The target is a hydrogenase maturation protease from Phnomibacter.

Target sequence: MKTTPHILVIGIGNSLRGDDAVGHWLADKIAADAHPFVTVQTMHQLHIEVLEQLQQYTHVMVIDAAIQNEPALLSAIAPQDTPAHAESHQADVVTLMQLHRNLYQQPIDWFTLRIAAQQFEMGTAISPACMQHAQTAYALWQQWLQQILNDSTL

Starting binder, a nanobody numbered sequentially from its first residue: QVQLVESGGGSVQAGGSLRLSCVASGDTSFLYRMGWFRQAPGKEREGVAALTRSSGRTYYADSVKGRFTVSLDNAKNTVYLQMNSLKPEDTALYYCAAEELILTVRVGGVKLYYWGQGTQVTVSA

Every structure and effect described here was calculated by a structure prediction model; nothing was measured in the laboratory, and whether any of these designs binds is unknown.

## Mutant 1: L103F + T104H

The starting design was the template for L103F + T104H, and the pair was predicted to impair binding, so the template stayed as it was. Both residues sit in CDR3. In the template, L103 packed against the target's L74, L140 and W144 and paired backbone to backbone with L74, while the side chain of T104 hydrogen-bonded to the backbone of A72. The mutant could not be placed reliably, so its new contacts are unknown. Both replacements are larger, and crowding is a possible reason.

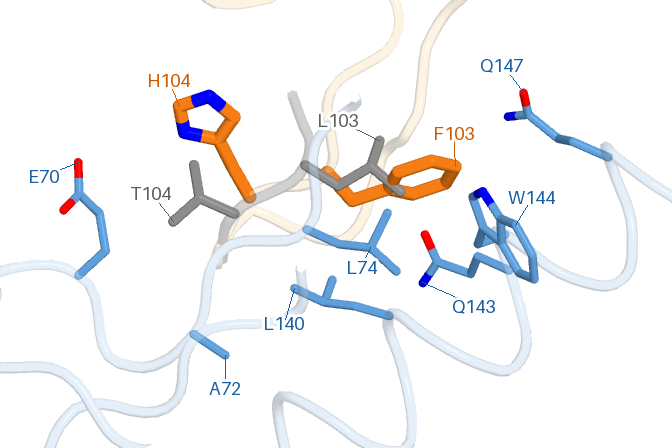
Close-up of L103F + T104H near the target's L74, L140 and W144, with the old side chains gray, the new ones orange and the target's residues blue. These views use one predicted model apiece and draw its polar contacts as dashes; the text follows the consensus of the predictions, so the two can differ.

## Mutant 2: L101S + V105Q

Two more CDR3 changes, L101S + V105Q, were tried on the same template and were disfavored by the calculation. L101 had packed on the target's S75, F111 and W144 and shared a backbone pairing with A76; V105 had rested on P71. No dependable position emerged for the mutant. Both changes put a polar side chain where a nonpolar one had been, which probably suited these largely nonpolar contacts less well. The two effects cannot be separated, and neither change was kept.

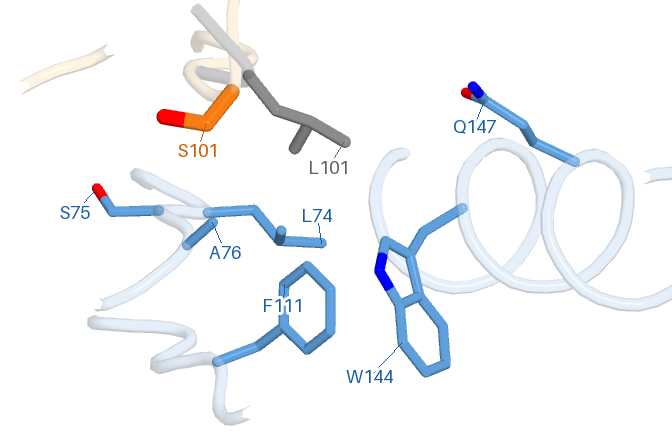
Close-up of L101S beside the target's S75, A76, F111 and W144.

## Mutant 3: Y32N + K111R

With Y32N in CDR1 and K111R in CDR3, the complex was predicted to be destabilized, and the template was retained. Y32 had packed on the target's A76, D109 and F111, whereas K111 only grazed Q147. The model gave no trustworthy pose to compare. Asparagine has no aromatic ring to set against F111, a likely weakness, although the contribution of K111R remains unresolved.

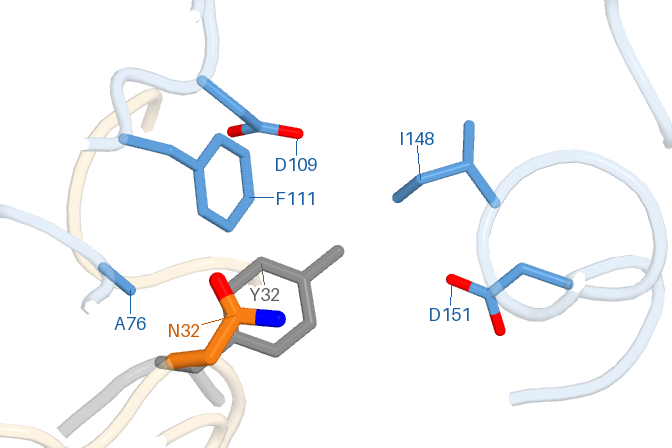
Close-up of Y32N near the target's A76, D109 and F111.

## Mutant 4: F30M

F30M, a single change in CDR1, was predicted to impair binding, and F30 remained in the template. That phenylalanine had packed on the target's S75. Methionine is also nonpolar, but the mutant's placement was too uncertain to show what it touched instead. The one contact on record does not explain the loss.

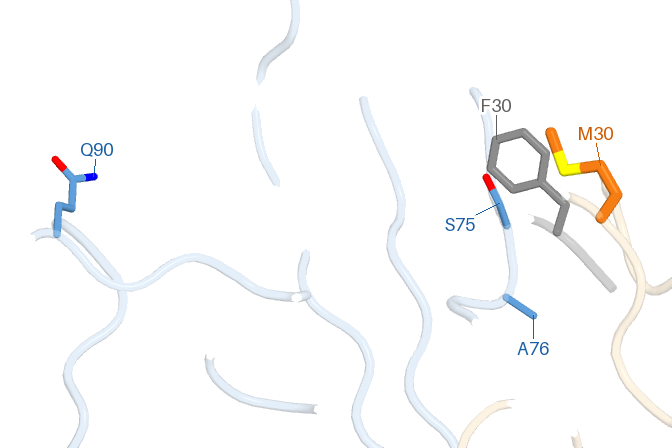
Close-up of F30M near the target's S75 and A76.

## Mutant 5: T52I + S55I

In CDR2, T52I + S55I was disfavored by the calculation and went no further. The side chain of T52 had hydrogen-bonded to the target's D109 and packed against it. S55 had reached D109 through both its backbone and its side chain, while packing on P107 and I108. The mutant's pose was unreliable. Isoleucine's side chain cannot form hydrogen bonds, so losing two polar partners for the acidic D109 is a plausible reason.

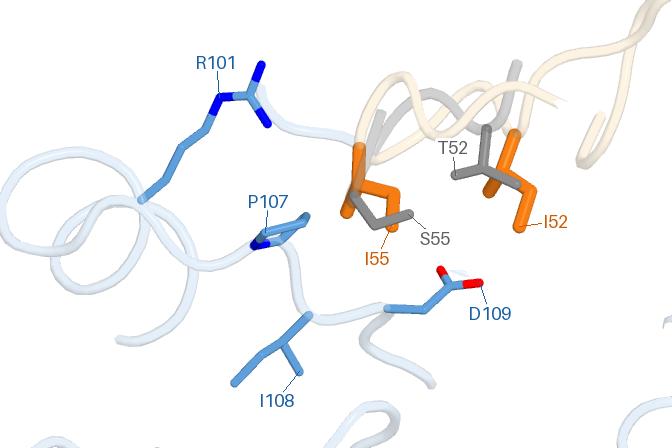
Close-up of T52I + S55I around the target's P107, I108 and D109.

## Mutant 6: Y32I + T104K

Y32I in CDR1, joined by T104K in CDR3, was predicted to destabilize the complex; the template did not change. Y32 had packed on the target's A76, D109 and F111, and the side chain of T104 had hydrogen-bonded to the backbone of A72. Again the new arrangement could not be read with confidence. Isoleucine is nonpolar but not aromatic, so it may have been a poor substitute beside F111. How much T104K mattered is unknown.

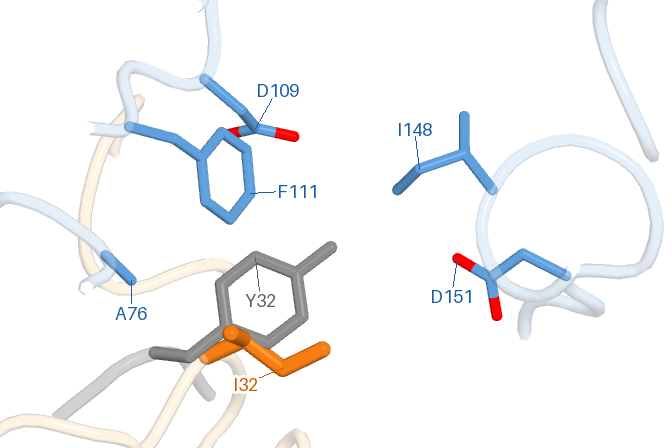
Close-up of Y32I near the target's A76, D109 and F111.

## Mutant 7: F30G + R106S

F30G in CDR1 and R106S in CDR3 were together predicted to improve binding, and this mutant became the template. G30 lost the packing on the target's S75 and only brushed A76 and D81; residue 106 had no steady target contact before or after.

The differences lay elsewhere. Y32 gained a hydrogen bond to D109, R53 a salt bridge with D81, and the S54 side chain a hydrogen bond to the backbone of W110. In exchange, T52 lost its hydrogen bond to D109, S55 its backbone hydrogen bond to D109, and N74 its packing on P79. The new pairing of opposite charges at R53 and D81 may have helped, but credit cannot be divided between the two changes.

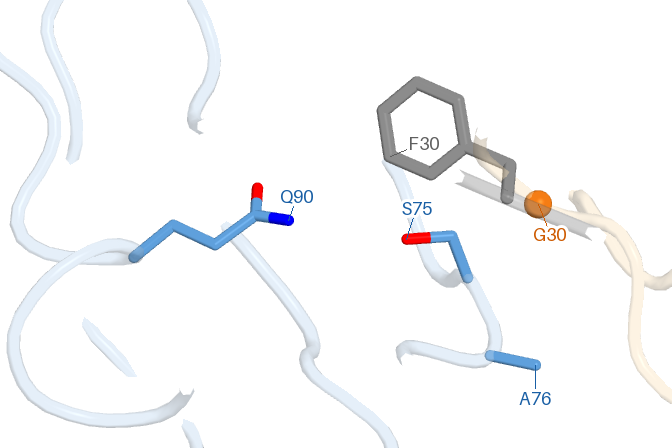
Close-up of F30G near the target's S75 and A76.

## Mutant 8: G56W + L101F

For G56W in CDR2 plus L101F in CDR3, the calculation showed essentially no change, and the template was left alone. G56 had made no steady contact; W56 packed on the target's R101. F101 kept the backbone pairing with A76 and the packing on F111 and W144, and added Q147. T104 also gained packing on L73.

Against this, T52 no longer packed on D109, R53 lost its salt bridge with D81, and S54 lost its hydrogen bond to the backbone of W110. The added aromatic surface may simply have been offset by these losses.

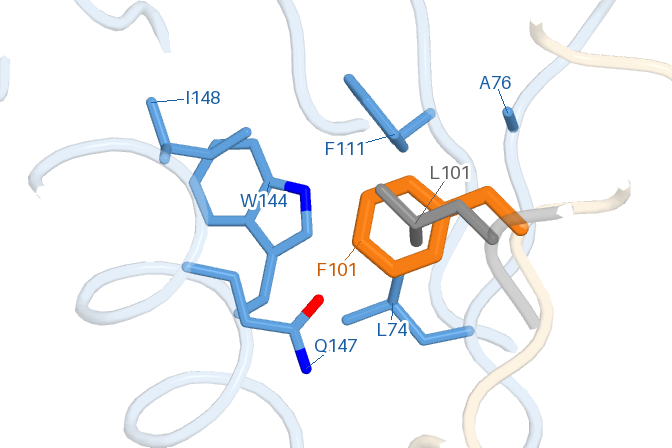
Close-up of L101F beside the target's A76, F111, W144 and Q147.

## Mutant 9: R53K + S54V

R53K + S54V, neighbors in CDR2, was predicted to impair binding severely, and both original residues stayed. In the template, R53 packed on the target's A78 and formed a salt bridge with D81. The S54 side chain hydrogen-bonded to the backbones of I77 and W110, its backbone bonded to R101, and it packed on D109. No firm pose was obtained for the mutant. Lysine preserves the positive charge, but valine cannot replace serine's side-chain hydrogen bonds, which may account for part of the damage.

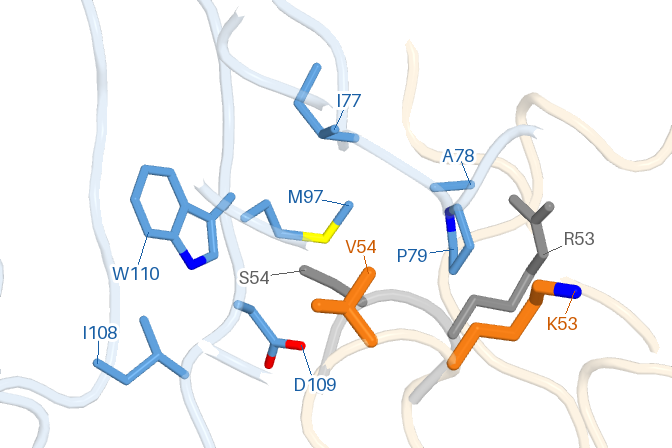
Close-up of R53K + S54V near the target's I77, A78, D109 and W110.

## Mutant 10: V105G + G108S

V105G + G108S, both in CDR3, was favored by the calculation and replaced the template. V105 had lightly touched the target's A72, T136 and L140; G105 touched only L140. Residue 108 skimmed Q143 both before and after. The T104 side chain also lost its hydrogen bond to the backbone of A72. These contacts do not explain the gain, and nothing here shows which change was responsible.

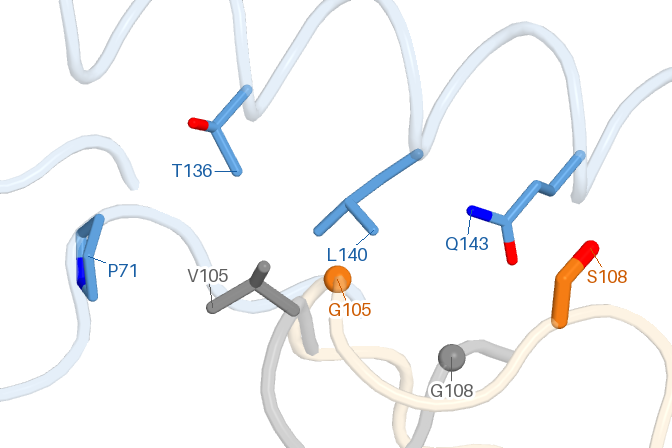
Close-up of V105G + G108S near the target's T136, L140 and Q143.

## Mutant 11: Y32L + L101S

Joining CDR1 and CDR3 changes, Y32L + L101S was predicted to destabilize the complex strongly, so neither was adopted. Y32 had packed on the target's A76 and F111, while L101 packed on W144 and paired with the backbone of A76. The mutant had no reliable pose. Leucine lacks tyrosine's ring and serine lacks leucine's nonpolar bulk, so a loss of packing at both places is the likely reason.

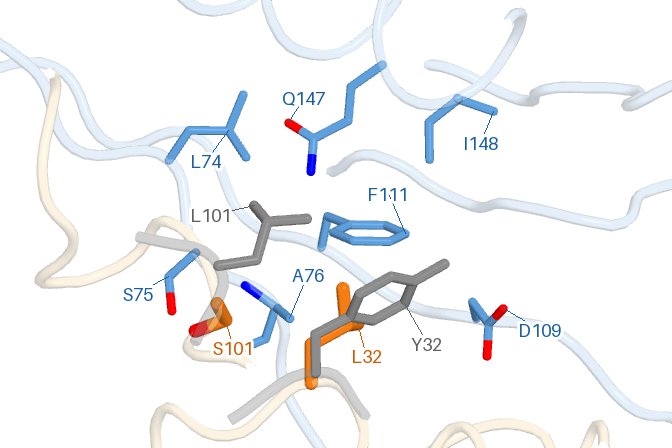
Close-up of Y32L + L101S laid onto the earlier design's pose, near the target's A76, F111 and other drawn residues.

## Mutant 12: T104G

T104G, made alone in CDR3, was predicted to impair binding, and threonine was kept. Residue 104 touched the target's A72, L73 and L140 only lightly, and glycine did the same. The recorded contacts therefore give no reason for the decline.

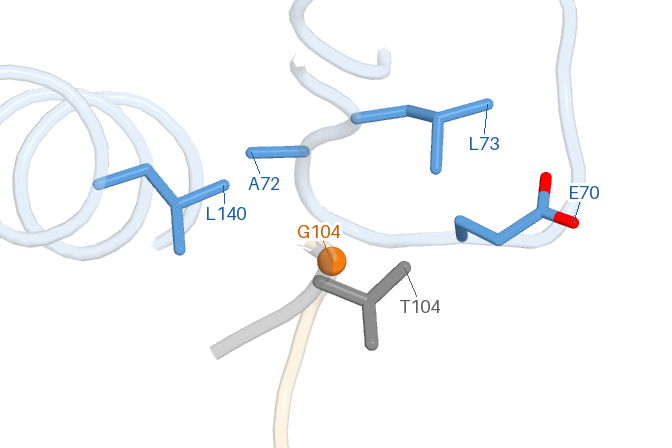
Close-up of T104G near the target's A72, L73 and L140.

## Mutant 13: S108N

The effect of S108N in CDR3 was predicted to be negligible, and the template kept its serine. S108 had just reached the target's Q143, while N108 had no steady contact at all. Losing so slight a touch would be expected to matter little.

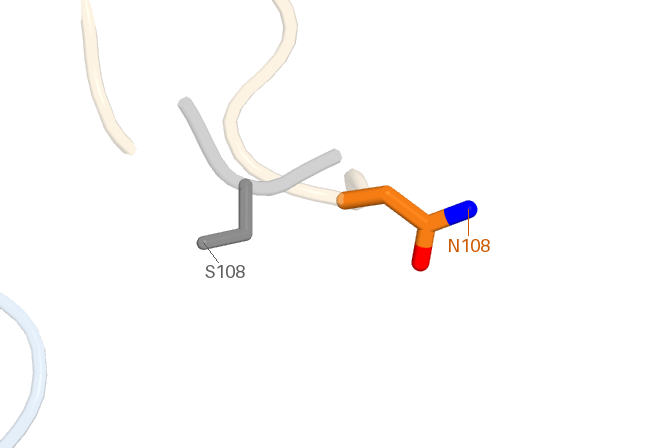
Close-up of S108N with the old binder laid onto the new pose; no target residue is close enough to be drawn.

## Mutant 14: S55D

S55D, a lone CDR2 change, was strongly disfavored by the calculation and was dropped. S55 packed on the target's P107 and I108 and hydrogen-bonded to D109 through both backbone and side chain. The mutant could not be placed with confidence. Aspartate brings a negative charge toward the acidic D109, and repulsion between them is a likely cause.

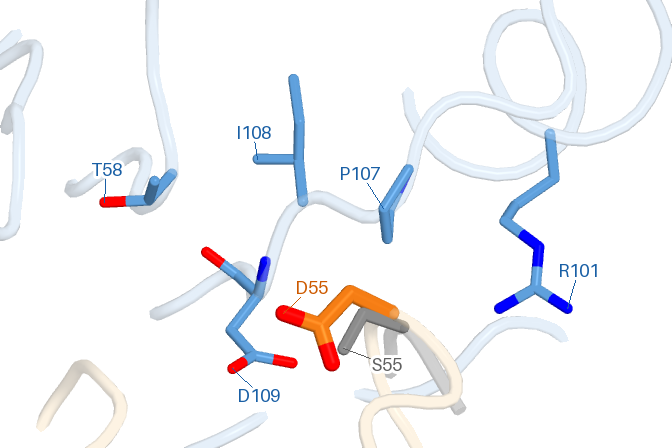
Close-up of S55D laid onto the earlier design's pose, near the target's P107, I108 and D109.

## Mutant 15: S29N + S54M

S29N in CDR1 with S54M in CDR2 was predicted to impair binding by a wide margin, leaving the template in place. Here the new contacts were visible. N29 packed on the target's D81, which S29 had barely met, and M54 packed on I77, A78, P79, M97, D109 and W110.

Yet S54's hydrogen bonds to I77, W110 and R101 were gone. T52 lost its packing on D109, and R53 lost both its packing on A78 and its salt bridge with D81. The extra nonpolar contact apparently did not repay those polar losses, though the two changes were not tested apart.

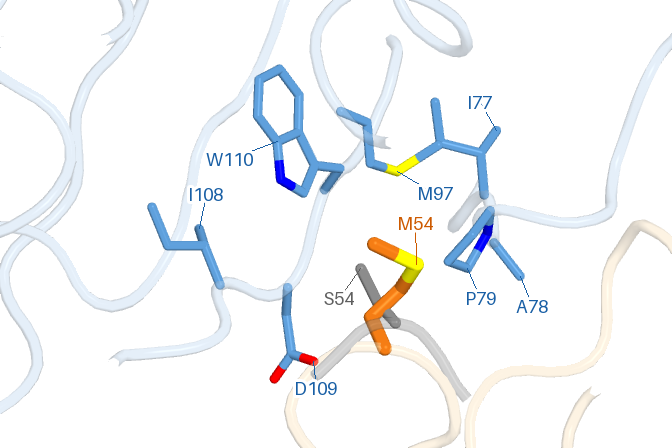
Close-up of S54M among the target's I77, A78, P79, M97 and W110.

## Mutant 16: I102P

I102P, a single CDR3 change, was predicted to improve binding greatly and was carried into the template. I102 had only skimmed the target's L73, L74 and S75, whereas P102 packed on L74, Q143 and W144. S29 gained a backbone pairing with A76, and Y32 moved its packing from A76 to Q147 and I148. S54 lost its backbone hydrogen bond to R101, and L101 its backbone pairing with A76. Firmer nonpolar contact at residue 102 probably contributed.

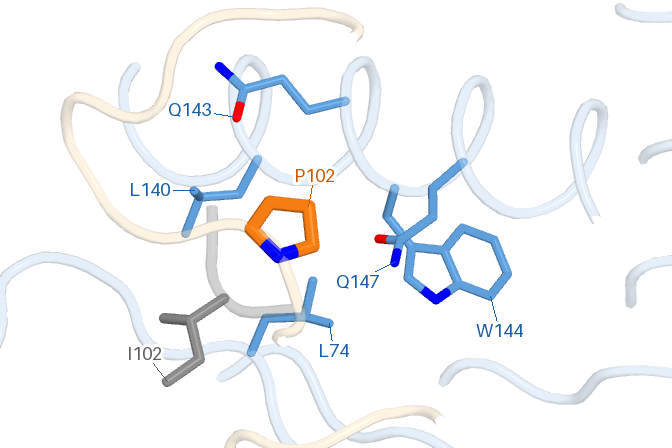
Close-up of I102P with the old binder laid onto the new pose, near the target's L74, Q143 and W144.

## The final design

The best design was the last mutant, carrying F30G, I102P, V105G, R106S and G108S. It was predicted to bind far better than the start.

Final binder sequence: QVQLVESGGGSVQAGGSLRLSCVASGDTSGLYRMGWFRQAPGKEREGVAALTRSSGRTYYADSVKGRFTVSLDNAKNTVYLQMNSLKPEDTALYYCAAEELPLTGSVSGVKLYYWGQGTQVTVSA

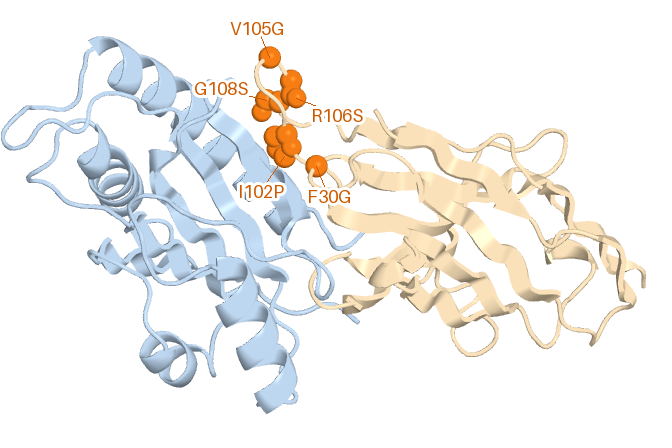
The whole final complex, with the target pale blue, the binder pale orange, and the side chains that differ from the start shown as orange spheres.

## What this target wants from a binder

The predictions favor a polar CDR2 set against the target's D109 and D81. Serine suited position 55: aspartate alone was strongly disfavored, and isoleucine failed alongside T52I. Serine also looks best at 54, where valine and methionine both came with large losses, though each had a companion change. Arginine at 53 can pair with D81, and arginine at 57, never varied, pairs with D109. Avoid adding negative charge here, or trading these hydrogen bonds for greasy bulk.

In CDR1, tyrosine at 32 is the safest choice. Asparagine, isoleucine and leucine all did worse there, always in company, and none offers an aromatic ring. Position 30 does not need its phenylalanine: glycine was acceptable with R106S, while methionine alone was not.

CDR3 calls for nonpolar side chains facing L74, F111 and W144. Proline at 102 has the clearest support. At 101, leucine is favored over serine, and phenylalanine was tolerated with G56W. Leucine at 103 is worth keeping, since phenylalanine was tried only with T104H and fared worse. Threonine at 104 outdid glycine for reasons the contacts do not reveal. Glycine at 105 was accepted with G108S, and position 108 appears permissive between serine and asparagine.